Nanobody substitutions against a sigma-70 ECF-like protein

The target is an RNA polymerase sigma-70 ECF-like helix-turn-helix domain-containing protein from Phascolarctobacterium, possibly just one domain of it.

Target sequence: MDDFKKRARDWLHNSTREEFYAVLHEAKVSPRQYVVCEKRFVDGLMNYQIGMEMNISDKTVERDVAAAYESVLRVLKSRIKRSPLGARLCVVRPKGLFFMR

Starting nanobody: QVQLVESGGGLAQAGGSLRLSCAASGRTISSYTMAWFRQPPGKEREFVAAGNPITGSTYYADSVKGRFTISRDNAKNTVYLQMNSLKPEDTAVYYCAASSHVKVRSEEYYDYWGQGTQVTVSS

In silico complex, binder last:
Amino acid sequence: MDDFKKRARDWLHNSTREEFYAVLHEAKVSPRQYVVCEKRFVDGLMNYQIGMEMNISDKTVERDVAAAYESVLRVLKSRIKRSPLGARLCVVRPKGLFFMR
Amino acid sequence: QVQLVESGGGLAQAGGSLRLSCAASGRTISSYTMAWFRQPPGKEREFVAAGNPITGSTYYADSVKGRFTISRDNAKNTVYLQMNSLKPEDTAVYYCAASSHVKVRSEEYYDYWGQGTQVTVSS
Repeated sequence: MDDFKKRARDWLHNSTREEFYAVLHEAKVSPRQYVVCEKRFVDGLMNYQIGMEMNISDKTVERDVAAAYESVLRVLKSRIKRSPLGARLCVVRPKGLFFMR
Repeated sequence: QVQLVESGGGLAQAGGSLRLSCAASGRTISSYTMAWFRQPPGKEREFVAAGNPITGSTYYADSVKGRFTISRDNAKNTVYLQMNSLKPEDTAVYYCAASSHVKVRSEEYYDYWGQGTQVTVSS
């Protein structure tokens, strides 16, 4: 996984819930990608569990997550260009800590 | 900065019901994931239920699915756990918790915790 995809993954895993949904909405992920991302990052399910719940293969789950990473990366890069505060939204945050700045 | 106070615990018979309440103060709960955890005697604290405030989705441990229901009343700044079909293995101290983090099941992502309320289920 390249460095940018790792940053998107780490950001998604450690985001606030509010920013998670804001970024997914701005990224315009597909409806299936949206559900996959919720199960993966909010509920914390593994790929095979997601595949079982959605009746799709593990590999389809992996492709949806990878496509979502690309879309999220585009949004995060766009936010950096628009504002210095956008760079702060790309920073991985410690568990449970509410980020206000 | 958020204070959480659980109530409604006590003694129940197997097959019975209890309703736990968690009153929040200091901040509104409308933007927090509110969750219940429990610590059975001699065991680690474990996830029970959570509610996503943005989507309204609810999450449950497999052991309580279909028996427990989490709900919230934003006007009263209170979250509830309706516990039906109680079993002796539901005996635990039940904790209310709050987080803004995306993940809902892992206790390490919860910033605010209540003191806990004891639930005891006898056969």

The target's site combines helical residues, including His13, Asn14, Arg17, Phe20, Tyr21, Val42 and Asp43, with loop residues Ser15, Thr16 and much of the stretch from Arg93 to Arg101. Numbering is sequential along each chain, with no antibody scheme. All structures and outcomes here are predictions, not measurements. Each variant is built on and compared with the template, the best design so far.

The first variant changes Thr55 to Ser and Tyr59 to Arg in CDR2. Thr55 rests against target Tyr21, and Tyr59 against target Val42 and Asp43. The pair ranks far worse, and no reliable binding pose emerges. Losing a methyl group and an aromatic ring may remove needed packing, even though arginine could in principle pair with Asp43.

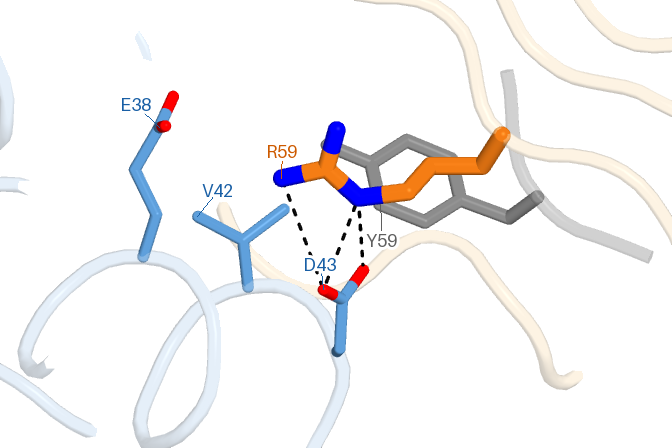
Tyr59 to Arg near target Glu38, Val42 and Asp43, with the old side chain gray, the new one orange and target residues blue. Here and below, any dashes link polar atoms that lie close in one sampled model; only those that persist from model to model count as bonds in the text.

In CDR3, Ser100 to Asp is combined with Asp111 to Ser. Ser100 makes a backbone-to-backbone hydrogen bond with target Arg17, while Asp111 only grazes target Leu97. Predicted binding is improved, and this variant becomes the template. Asp100 keeps the backbone bond and adds a salt bridge to target Arg93; Ser111 brushes target Phe98. An acid plausibly suits this basic neighborhood, though either substitution could contribute.

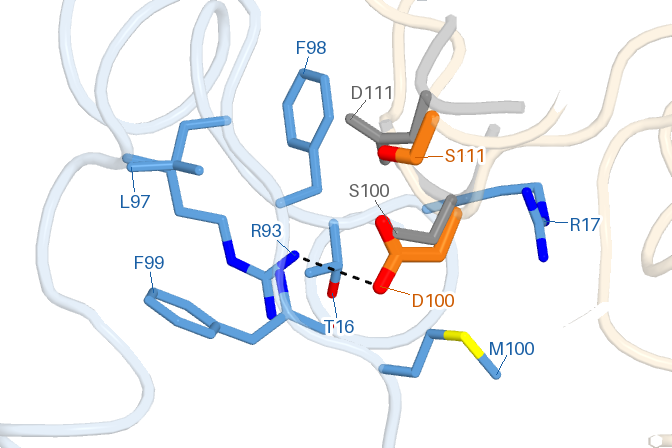
Ser100 to Asp and Asp111 to Ser, with target Arg17, Arg93, Leu97 and Phe98.

Arg105 to Phe and Glu108 to Arg alter charged CDR3 residues. Arg105 bonds to the backbone and carboxylate of target Asp43, and Glu108 forms a salt bridge with target Lys95. The variant is predicted to diminish binding sharply and cannot be placed with confidence. Phenylalanine cannot make a salt bridge, and arginine would probably repel Lys95.

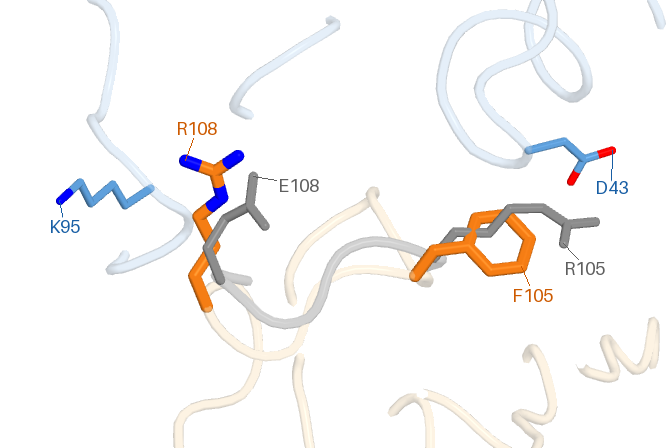
Arg105 to Phe and Glu108 to Arg, with target Asp43 and Lys95.

Next come Ser99 to Asp and Asp100 to Val. Both original CDR3 residues make backbone hydrogen bonds with target Arg17, and Asp100 also pairs with target Arg93. This comes out far behind in the prediction. Asp99 lies against target Phe99 without bonding to Arg17. Val100 retains its backbone bond and touches target Thr16 and Phe98, while binder His101 gains a backbone bond to Arg17. Shifting the acid by one position apparently fails to replace the lost salt bridge.

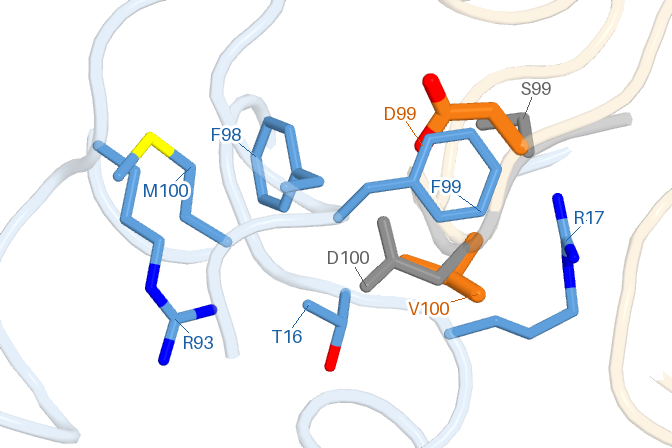
Ser99 to Asp and Asp100 to Val, with target Thr16, Arg17, Arg93, Phe98 and Phe99.

Thr33 to Gln in CDR1 accompanies Asn52 to Phe in CDR2. Thr33 hydrogen-bonds to target Arg17, and Asn52 to target Tyr21. The pair is predicted to destabilize the complex severely, leaving the pose uncertain. Both replacements are larger and may not fit where short polar groups bond.

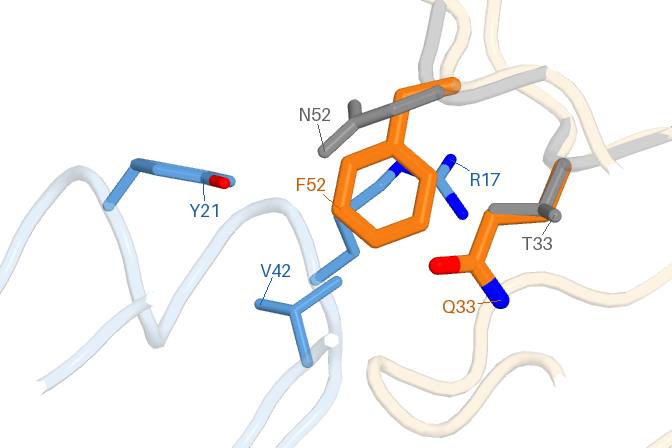
Thr33 to Gln and Asn52 to Phe, overlaid on the template's pose near target Arg17, Tyr21 and Val42.

Ile54 to Asn in CDR2 is tested with Tyr109 to Phe in CDR3. Ile54 sits against target Arg17 and Tyr21, and Tyr109 against target Lys95 and Phe98. The variant ranks better and is adopted as the template. Asn54 preserves the packing and adds a hydrogen bond to Arg17. Phe109 has no consistent contact here, while binder Val102 reaches target Phe41. A polar partner for Arg17 is a likely benefit, but its effect is not isolated.

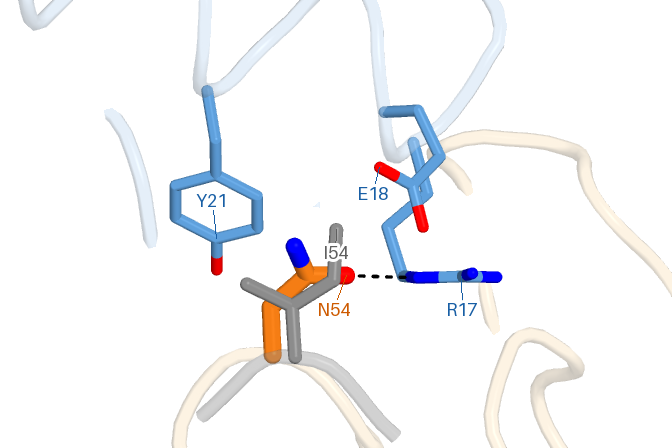
Ile54 to Asn, with target Arg17, Glu18 and Tyr21.

Another variant takes Tyr59 to His and, in CDR3, Lys103 to Leu. Tyr59 covers target Val42 and Asp43, and Lys103 leans on target His13. Predicted binding is greatly reduced, with no dependable pose. Histidine's smaller ring may cover the patch poorly, or leucine may be a poor stand-in for the long, flexible lysine.

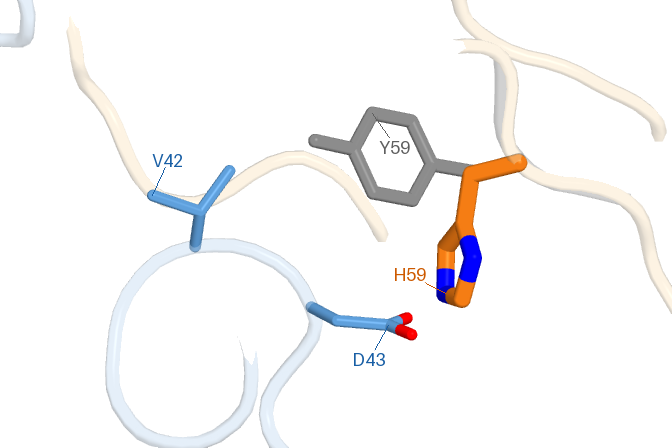
Tyr59 to His, overlaid on the template's pose beside target Val42 and Asp43.

Asp100 to Glu is paired with Tyr110 to Trp, also in CDR3. In this template Asp100 bonds to the target Arg17 backbone and forms its salt bridge with target Arg101; Tyr110 has no regular target contact. The result ranks far worse, and the model finds no convincing pose. Since the charge is conserved, the extra length of glutamate or the bulk of tryptophan may be responsible.

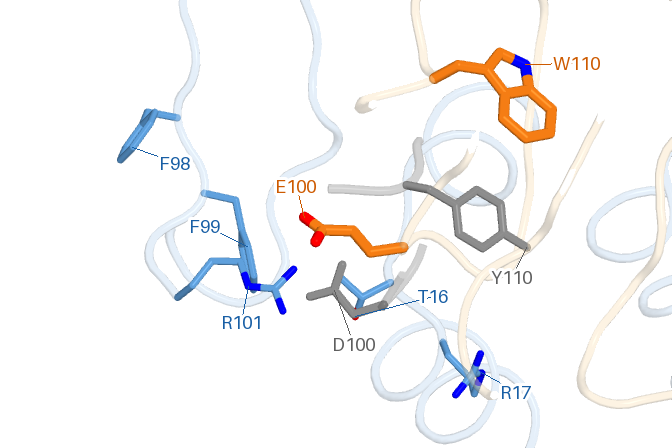
Asp100 to Glu and Tyr110 to Trp, with target Thr16, Arg17, Phe98 and Arg101.

Tyr59 to Val replaces the ring over target Val42 and Asp43, while Ala98 to Gly trims a CDR3 residue with no lasting target contact. Together they are predicted to diminish binding greatly. Val59 reaches only Asp43, and Gly98 stays out of contact. Binder Asn52 and Thr55 gain hydrogen bonds to target Glu38, but the binder loses its Ser99 bond to Arg17, Val102 contact with Phe41 and Arg105 salt bridge to Asp43. The interface seems to shift, perhaps through lost packing or a looser loop.

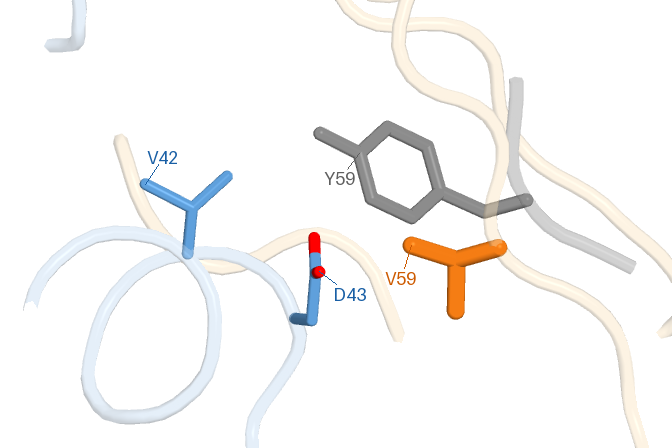
Tyr59 to Val, with target Val42 and Asp43.

Tyr59 to Val is then combined with Asp100 to Thr, changing the residue on target Val42 and Asp43 and the one bonded to target Arg17 and Arg101. The prediction puts this variant far behind. Thr100 keeps the backbone bond but has no salt bridge, and Val59 touches only Asp43. Binder Val102 again leaves Phe41, and binder Arg105 again loses its salt bridge. These repeated losses suggest that Tyr59 helps position CDR3.

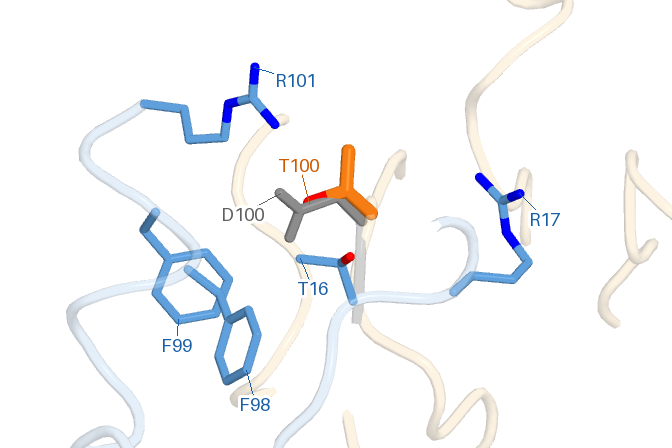
Asp100 to Thr, with target Thr16, Arg17, Phe98 and Arg101.

Asn54 to Ser comes with Ser99 to Thr. Asn54 hydrogen-bonds to target Arg17 and packs against it and target Tyr21; Ser99 has a backbone bond to Arg17. The combination is predicted to boost binding and becomes the template. Ser54 maintains the asparagine's contacts, whereas Thr99 has no persistent target contact. The contacts do not explain the gain.

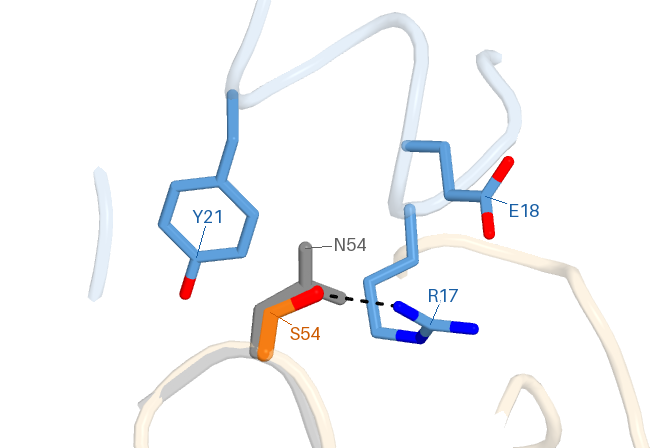
Asn54 to Ser, with target Arg17, Glu18 and Tyr21.

Asn52 to Leu is made alongside Phe109 to Tyr. Asn52 hydrogen-bonds to target Tyr21, and in this template Phe109 touches target Lys95. Predicted binding is much reduced. Tyr109 still touches Lys95, but Leu52 trades the hydrogen bond for packing against target Arg17 and Val42, and binder Ser54 loses its hold on Arg17 and Tyr21. Leucine is the likelier cause, since earlier templates tolerate Tyr109.

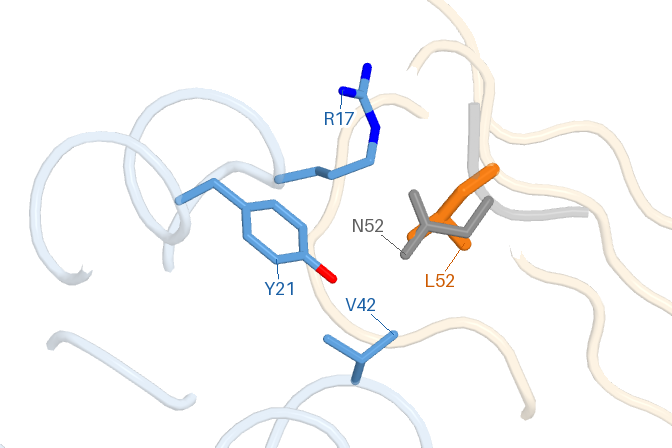
Asn52 to Leu, with target Arg17, Tyr21 and Val42.

Thr33 to Asp and Val104 to Asp introduce acids into CDR1 and CDR3. Thr33 hydrogen-bonds to target Arg17, while Val104 packs against target Val42 and pairs with its backbone. The variant ranks far worse and has no trustworthy pose. Asp33 might attract Arg17, but Asp104 would put charge against a hydrophobic side chain and near target Asp43, which is probably costly.

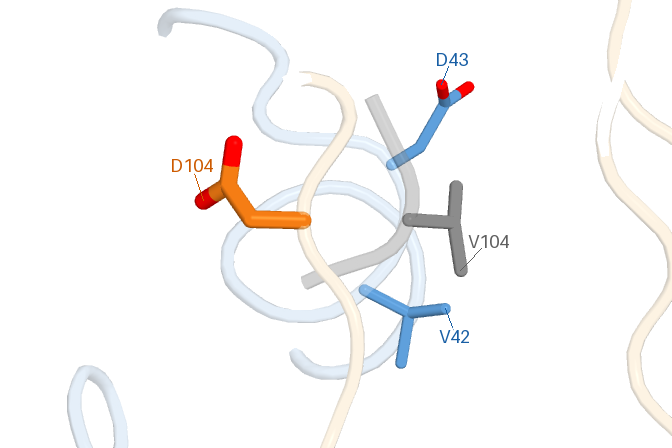
Val104 to Asp, overlaid on the template's pose beside target Val42 and Asp43.

Pro53 to Phe in CDR2 joins His101 to Leu in CDR3. Pro53 lies against target Arg17, and His101 against target Asn14 and Phe98. These substitutions are predicted to destabilize the complex strongly, and the binder's placement becomes uncertain. Removing proline may reshape CDR2, and leucine lacks histidine's flat, polar ring.

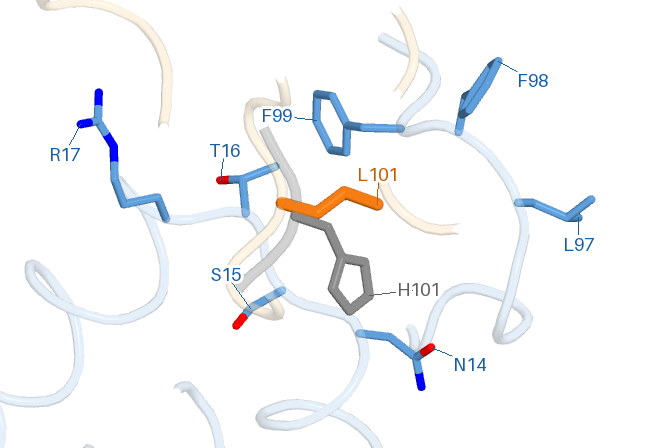
His101 to Leu, with target Asn14, Ser15, Thr16 and Phe98.

Thr55 to Ser is tried with His101 to Phe. Thr55 contacts target Tyr21, and His101 contacts target Asn14 and Phe98. This comes out behind in the prediction. Ser55 only skims target Tyr21 and Glu38, and Phe101 moves to target Thr16. Binder Val102 gains contact with Arg17, but binder Thr33 loses its bond to Arg17 and Phe109 leaves Lys95. Thinner CDR2 packing and a displaced ring could both contribute.

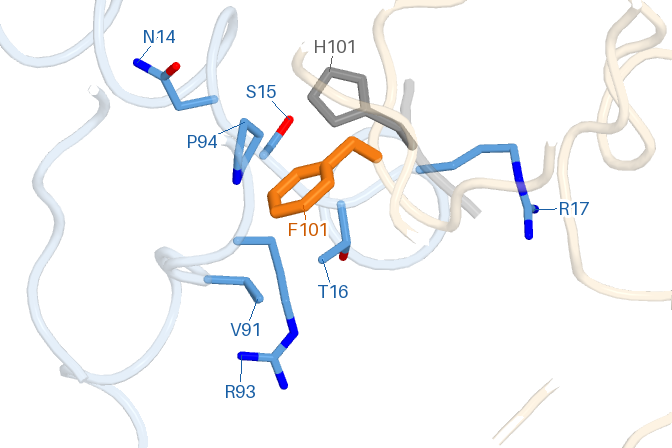
His101 to Phe, with target Asn14, Ser15, Thr16 and Arg17.

Ser31 to Tyr in CDR1 is combined with Val102 to Leu in CDR3. Ser31 has a backbone bond to target Arg17; Val102 bonds to the target Ser15 backbone and nestles among target Ser15, Phe20 and Val42. The variant ranks far worse. Those contacts survive, Leu102 also reaches target Phe41, and binder Asp100 regains its salt bridge to target Arg93. The contacts leave the decline unexplained, though larger side chains could cause strain.

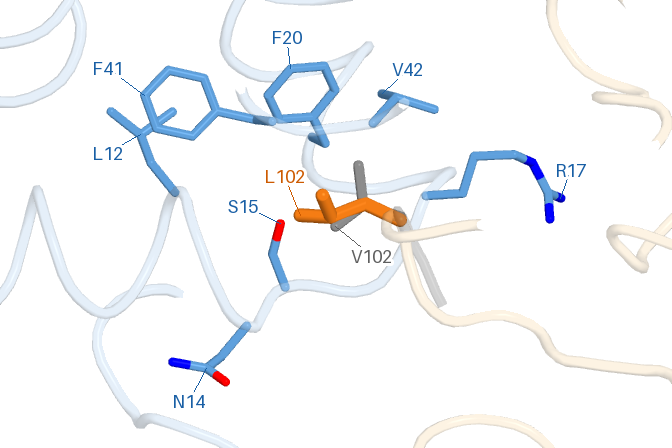
Val102 to Leu, with target Ser15, Phe20, Phe41 and Val42.

The best design is the template carrying Ile54 to Ser (by way of Asn), Ser99 to Thr, Ser100 to Asp, Tyr109 to Phe and Asp111 to Ser. It ranks far better than the starting nanobody, and its predicted interface is confident.

Final nanobody: QVQLVESGGGLAQAGGSLRLSCAASGRTISSYTMAWFRQPPGKEREFVAAGNPSTGSTYYADSVKGRFTISRDNAKNTVYLQMNSLKPEDTAVYYCAATDHVKVRSEEFYSYWGQGTQVTVSS

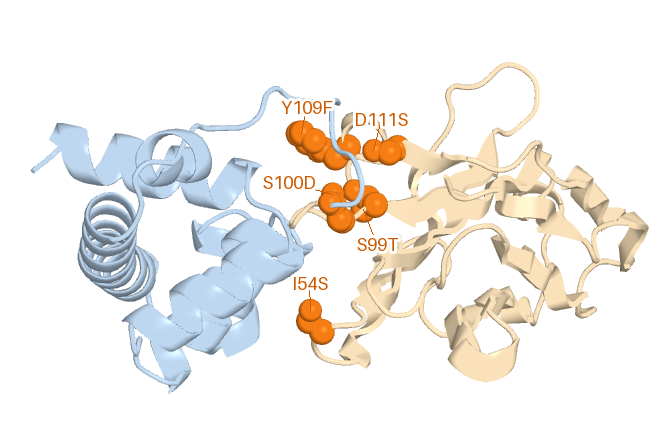
The final complex, with the target pale blue, the binder pale orange and side chains that differ from the start as orange spheres.

The predictions favor compact residues around target Arg17 and Tyr21: binder Ser31, Thr33, Asn52 and Ser54 for hydrogen bonds, with Pro53 and Thr55 for packing. In CDR3 they favor backbone bonds from Asp100, Val102 and Val104 to target Arg17, Ser15 and Val42, with the valines supplying small hydrophobic side chains and His101 lying against target Asn14 and Phe98. Binder Tyr59 provides a broad ring over target Val42 and Asp43. Charges are best kept complementary, with binder Arg105 facing target Asp43 and Glu108 facing target Lys95. Aspartate is favored at binder position 100, although its salt bridge changes partner and is absent from the final model.

The predictions disfavor added bulk around Arg17, hydrophobic replacements for binder Asn52 or His101, loss of Tyr59, charge against target Val42 and disruption of the salt bridges. Because every variant carries paired substitutions, these preferences are inferences, and extra contacts alone do not guarantee better predicted binding.